The starting design is a nanobody that is modelled lying across a mostly helical face of its target, 5-carboxymethyl-2-hydroxymuconate isomerase from Legionellaceae.

Target: MPHLILECSQDIHAHIDFKALFRIFHELLAEQLPTQITNCKSRVIVFDQTYAGSQCASYTHLHLTIKIMPGRAAALKQTITQQILRLLDETIKKLAVKHATISVEMIDLADNYVKLNG

Starting nanobody: QVQLQESGGGLVQPGGSLRLSCTASESSIRLIYMGWYRQISGKERELVARINYLLIENDYSDSVKGRFTITRDNTKNTVYLQMNSLKRGDTAVYYCNALFIYRGELREIWGQGTQVTVSS

Predicted starting complex, target first:
């Protein structure tokens, strides 16, 4: 049931091996939540129009939203998001030309979440 | 326990070549990056080259670009550093370093270090 949505600015997207990245994220989530790895689904959304604060004309941005079934403790979610942030910082932030932000959040899926098998 | 096994250092004349090797002892890890830092006597440890498994391109310090090439063996957790056109300033202890996922945890480890000496 984990859905991973990575928002990625256009200036860096061509340098990232997204299959390798999502495989790592799925393996972390499968072990640490835990969940079955077959439940994890990921996608990247690339964007080119950005505005930061009051004056930044362009910036590098990565934002990962992880949506999971409710019921996990806040401390566990915090530990996992911090680990993923550290991984992104160590490996991807260096691609930024100017100002860069990386953020990760984990949120609960709504009570009305439904899916077909797959 | 994950350990790094290093080999390939030694003494070489200026202009010569050496090849370093580093293997992670555990097959169940997922590598994030793996490569070498070096410590020149009297200086702080600095990046030399590393494979970044999440990016298309590998990392090189400016001082070694064009002379050193890092490669990997995808069938085992091994990286190689081909060091060509060695200079006296390349004399250092070279440390293998790896960042990886093991049993769901992000871990970083260092090798024992390999002496490379460039001297006539």

Residues are numbered sequentially, without an antibody scheme. In CDR2, Leu54 and Ile56 form backbone hydrogen bonds with target Asp17 and His15, while Leu55 rests against target Ile16 and Leu95. CDR1's Arg30 forms a salt bridge with target Glu27, and CDR3's Leu106 lies along target Gln83, Arg86 and Leu87.

Every structure and binding verdict here comes from prediction, not measurement. Each variant is built on the working design and replaces it only if predicted to be better.

## Positions 55 and 101

What do L55T and I101N do? Predicted affinity falls. Thr55 trades target Ile16 and Leu95 for Thr91, and Asn101 only grazes Leu28, which isoleucine covered along with Ile24. Both polar replacements give up hydrophobic contact, so either could be responsible.

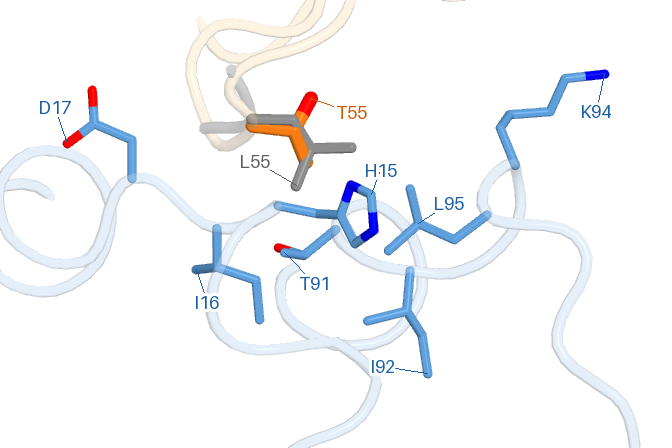
L55T near target Ile16, Thr91 and Leu95, with the old side chain gray, the new one orange and target residues blue. Here and below, any dashes link polar atoms that lie close in one sampled model; the description keeps to bonds found in a majority of the models.

## Positions 33 and 59

How do Y33F and D59S fare? They are predicted to be tolerated. Phe33 settles against target Glu90, while Ser59 loses aspartate's salt bridge to Lys94, suggesting that bridge is dispensable.

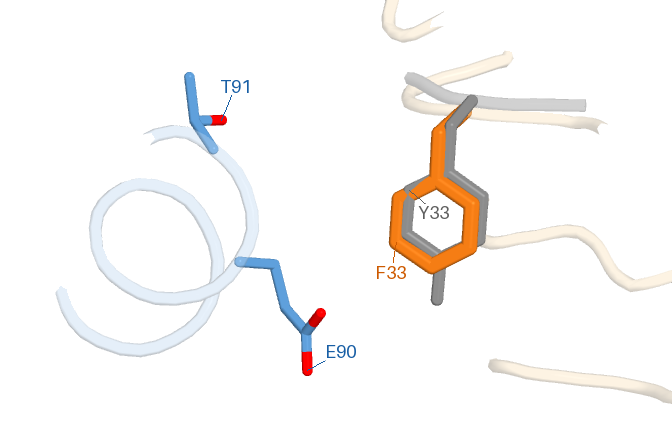
Y33F beside target Glu90 and Thr91.

## Positions 54 and 56

What about L54Q with I56V? The pair is predicted to be severely damaging, and no reliable pose emerges. Leu54 sat among target Ala20, Leu21, Leu87 and Thr91, a largely nonpolar pocket that probably suits an amide poorly.

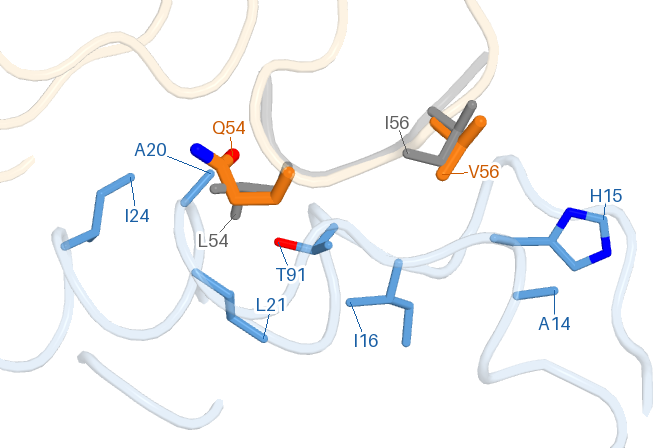
L54Q and I56V near target His15, Ala20 and Leu21.

## Positions 50 and 53

Do R50W and Y53I matter? Predicted affinity hardly moves. Trp50 leans on target Lys94 as the binder's Asp59 loses its salt bridge there, possibly an even trade. Ile53, like tyrosine, stays peripheral.

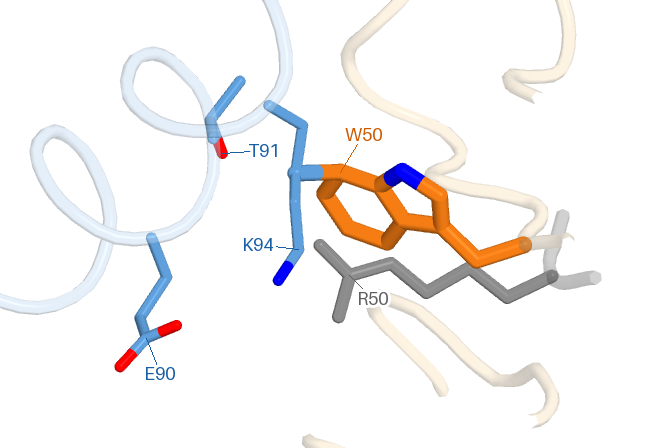
R50W beside target Glu90, Thr91 and Lys94.

## Positions 52 and 55

What follows from N52Y and L55I? They are predicted to be tolerated. Tyr52 swaps a hydrogen bond to the target's Thr91 backbone for contact with Lys94. Ile55 keeps target Ile16 and Leu95 covered, as befits a similarly sized hydrophobe.

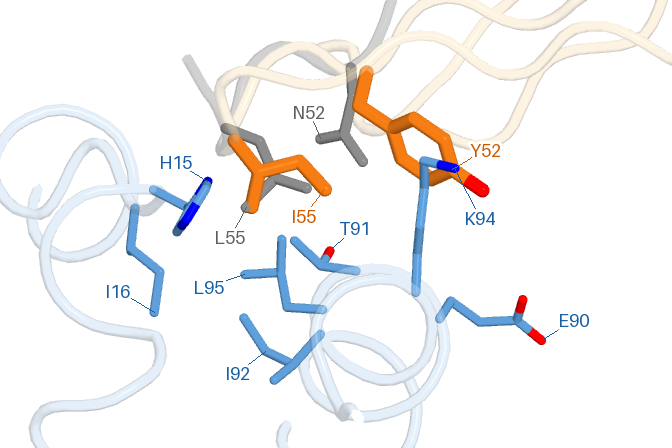
L55I and N52Y near target Ile16, Lys94 and Leu95.

## Positions 54 and 55

How does L54Y combine with L55V? The result is computed to be very unfavorable, with no dependable pose. Tyrosine may put a hydroxyl into the nonpolar pocket, and valine may fall short of target Ile16 and Leu95.

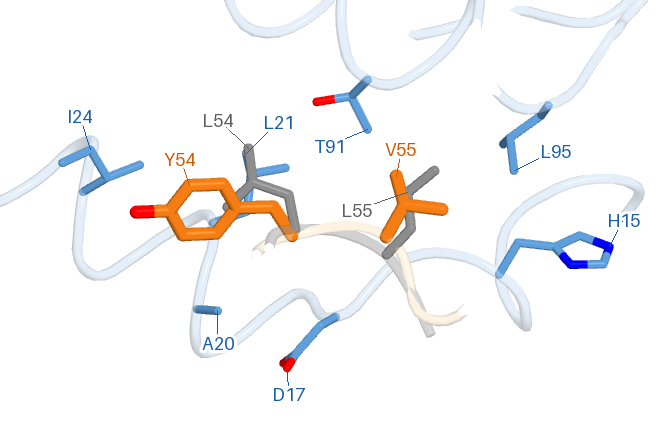
L54Y and L55V near target Leu21, Ile24 and Leu95.

## Positions 32 and 54

And I32E with L54M? Predicted affinity is about level. Glu32 leaves target Ile24 and hydrogen-bonds to Thr91. Flexible, nonpolar Met54 keeps the backbone bond to target Asp17 and touches Leu21, Ile24 and Leu87, apparently standing in for leucine.

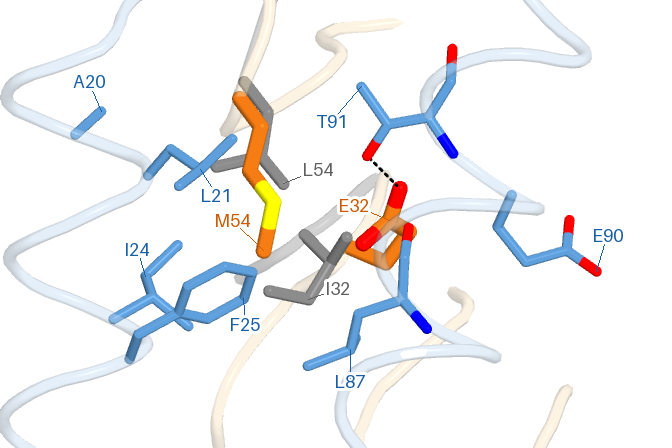
L54M and I32E near target Leu21, Ile24 and Thr91.

## Positions 56 and 106

What do I56V and L106F bring? Predicted affinity rises, and this becomes the working design. Val56 retains the backbone bond to target His15 but lets go of Asp17. Phe106 meets the same target residues as leucine, Gln83, Arg86 and Leu87, perhaps covering them more fully. The binder's Arg30 also gains a salt bridge to target Glu31. Neither substitution can be credited alone.

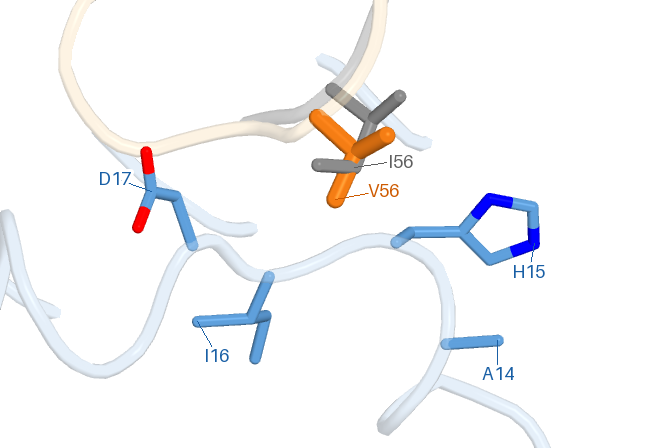
I56V beside target His15, Ile16 and Asp17.

## Positions 54 and 104

How do L54F and G104D compare? They are predicted to be tolerated. Phe54 keeps leucine's contacts and adds target Ile24 and Thr91, so the pocket seems to accept a nonpolar ring. Asp104 hydrogen-bonds to target Gln32 but approaches the like-charged Glu31, which may cancel the benefit.

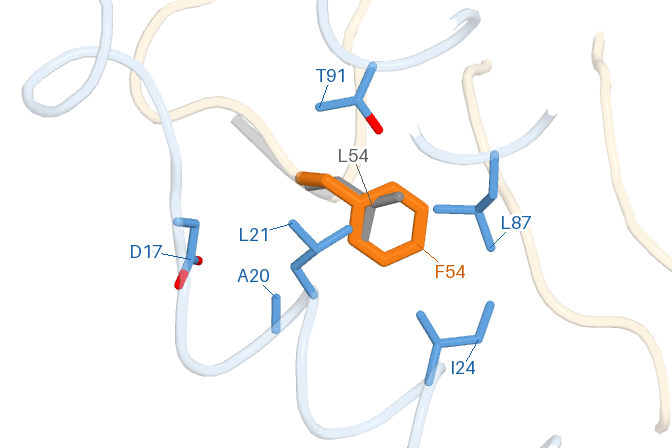
L54F among target Ala20, Leu21, Ile24 and Leu87.

## Another pair at 32 and 54

What happens with I32L and L54D? Predicted affinity is far lower, and the model cannot place the binder reliably. Both original side chains touched target Leu87. Leucine is a mild change, so burying aspartate's charge is the likelier problem.

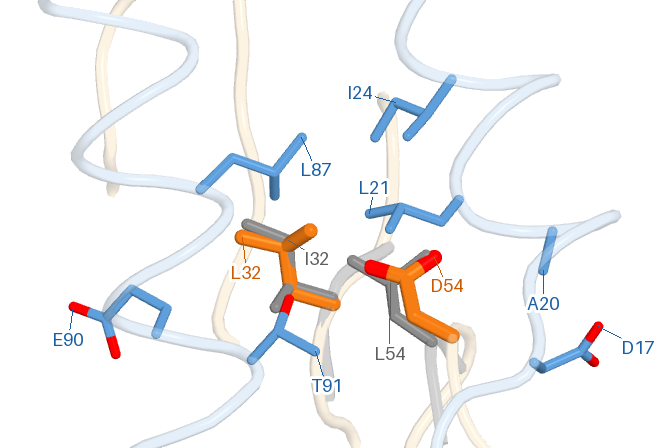
L54D and I32L laid onto the earlier design's pose, near target Leu21 and Leu87.

## Positions 33 and 55

Do Y33N and L55M shift anything? Predicted affinity is essentially unchanged. Asn33 exchanges contact with target Lys94 for a hydrogen bond to Glu90. Met55 preserves leucine's hydrophobic contacts and extends to target His15.

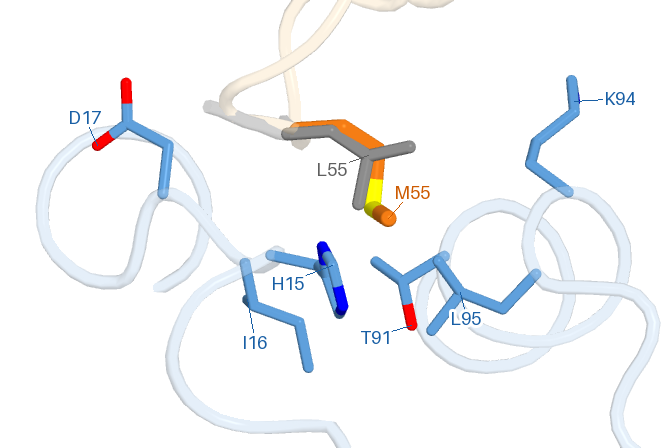
L55M near target His15, Ile16 and Leu95.

## Positions 53 and 106

What comes of Y53E and F106M? They are predicted to be strongly damaging. Met106 loses target Gln83, and Glu53 brings negative charge near Asp17, though it scarcely touches it. These modest contact changes do not fully explain the drop.

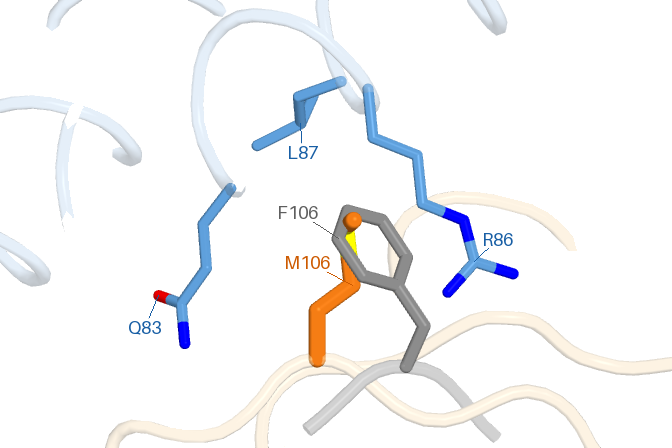
F106M beside target Gln83, Arg86 and Leu87.

## Another pair at 33 and 55

How about Y33A with L55F? Predicted affinity falls sharply. Ala33 loses target Lys94 and finds no lasting partner. Phe55 reaches target His15 and Lys94 but leaves Ile16, hinting that a rigid ring fits less well than an aliphatic chain.

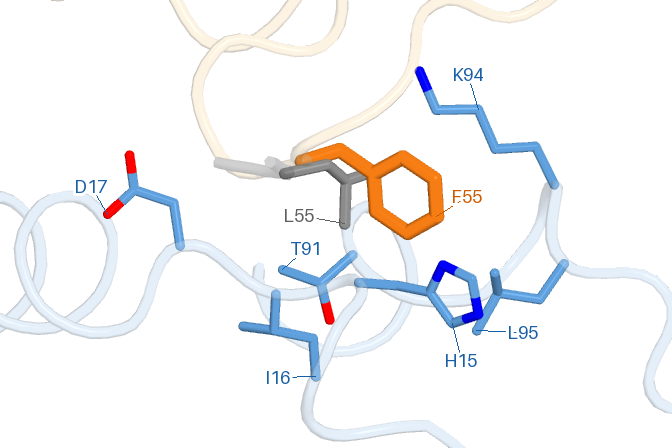
L55F near target Ile16, Lys94 and Leu95.

## Positions 32 and 104

What is the effect of I32P and G104D? The pair is computed to be highly unfavorable. Pro32 still touches target Leu87, but Asp104 loses the backbone bond glycine made to Gln83. Since G104D was tolerated alongside L54F, proline may be distorting CDR1.

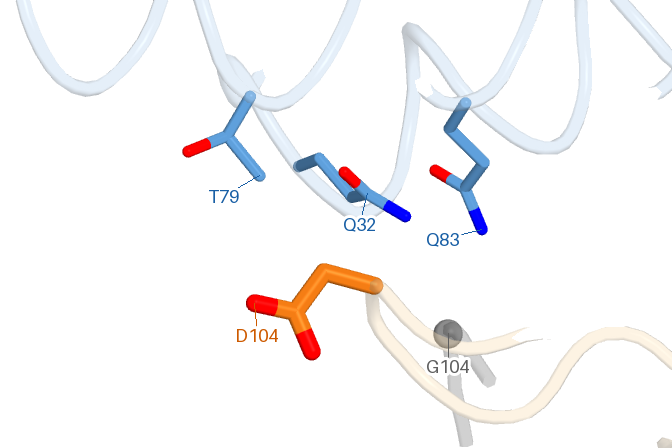
G104D near target Gln32, Thr79 and Gln83.

## Another pair at 54 and 56

Where do L54Q and V56T lead? Predicted affinity is much lower, with no trustworthy pose. Threonine adds polarity beside target His15, but glutamine in the pocket is the stronger suspect: its earlier partner, Val56, now belongs to the working design.

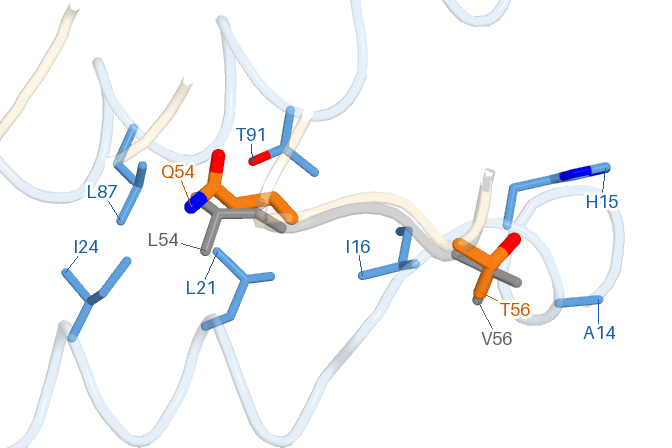
L54Q and V56T near target His15, Leu21 and Leu87.

## Positions 53 and 105

What do Y53R and E105S change? They are computed to be unfavorable. Both positions only brushed the target before. Arg53 now approaches target Arg23, suggesting repulsion, while Ser105 loses glutamate's faint contact with Gln83.

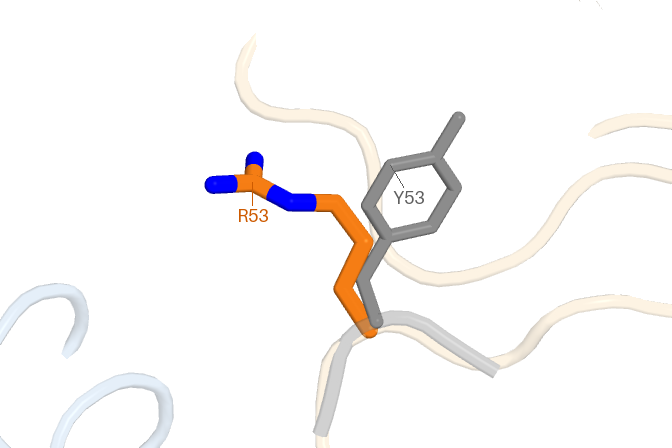
Y53R, with no target residue close enough to be drawn.

## Positions 30 and 104

How do R30K and G104N perform? They are predicted to be advantageous, and both enter the working design. Lys30 gives up the salt bridge to target Glu27, keeps the one to Glu31 and adds contact with Leu28. Asn104 holds the backbone bond to target Gln83 and hydrogen-bonds to Gln32 without aspartate's charge. Either or both could supply the gain.

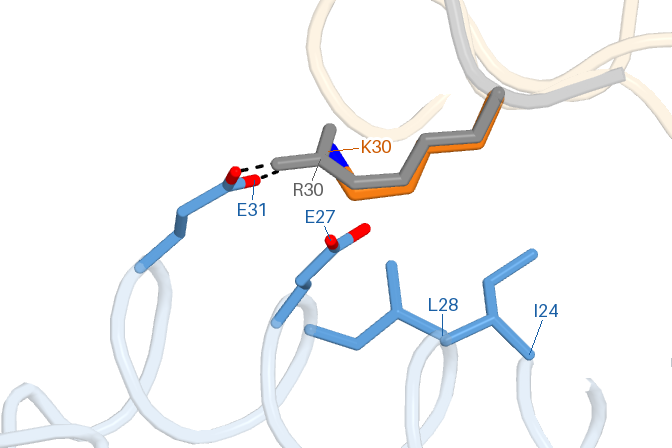
R30K beside target Ile24, Glu27, Leu28 and Glu31.

## Positions 32 and 55

What about I32F with L55W? Predicted affinity drops steeply, and no convincing pose remains. Ile32 lay against target Leu87, and Leu55 against Ile16, Thr91, Lys94 and Leu95. The larger rings plausibly crowd these sites.

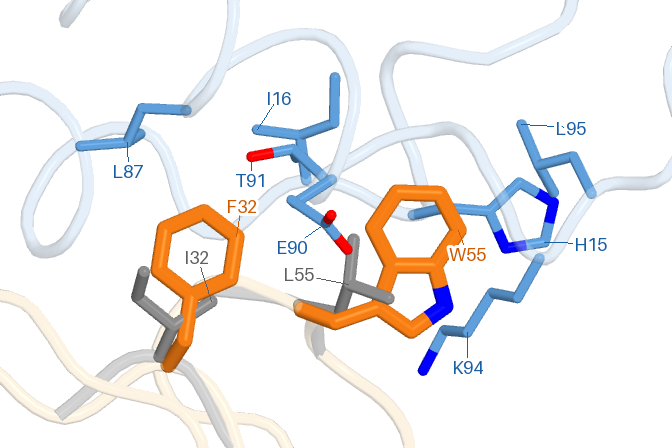
L55W and I32F near target Ile16, Leu87 and Leu95.

## Positions 54 and 59

What results from L54K and D59I? The combination is predicted to be severely damaging, leaving the pose unresolved. Asp59 was hardly touching target Lys94, so lysine's charge in the nonpolar pocket is the more probable cause.

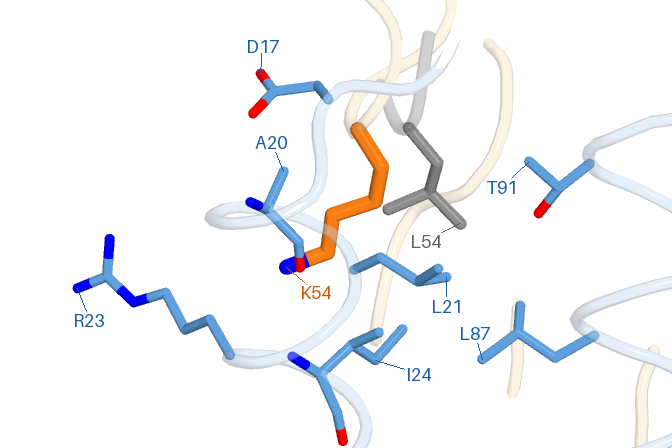
L54K laid onto the earlier design's pose, near target Ala20, Leu21 and Leu87.

## What this target wants

The best design carries R30K, I56V, G104N and L106F. Its predicted affinity is far higher than the start's, and its interface is modelled with confidence.

Final nanobody: QVQLQESGGGLVQPGGSLRLSCTASESSIKLIYMGWYRQISGKERELVARINYLLVENDYSDSVKGRFTITRDNTKNTVYLQMNSLKRGDTAVYYCNALFIYRNEFREIWGQGTQVTVSS

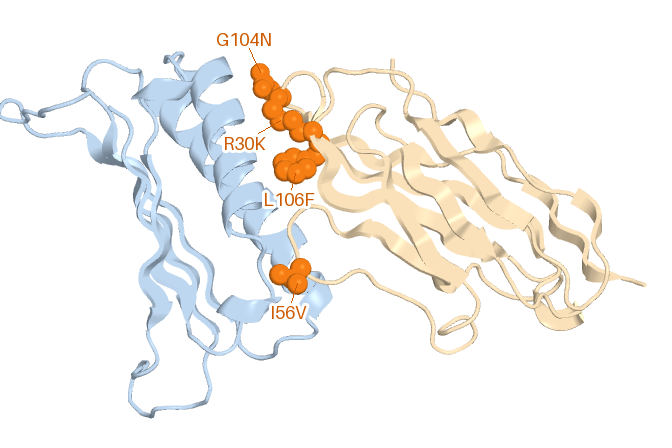
The whole final complex, with the target pale blue, the binder pale orange and side chains that differ from the start as orange spheres.

The predictions favor a hydrophobic CDR2 anchor, with backbone bonds to target His15 and Asp17. Binder position 54 takes leucine, methionine or phenylalanine against target Leu21 and Leu87. Position 55 suits leucine, isoleucine or methionine against target Ile16 and Leu95, with valine alongside at 56.

Around that anchor, they favor Lys30 near target Glu31, a neutral amide at 104 for Gln32, Phe106 across Gln83, Arg86 and Leu87, and Ile101 kept against Leu28. Positions 50, 52 and 59 look more forgiving.

Because substitutions came in pairs, the cautions are inferences. The predictions argue against polar or charged groups at 54, small side chains or aromatic rings at 55, proline or phenylalanine at 32, and either charge at 53.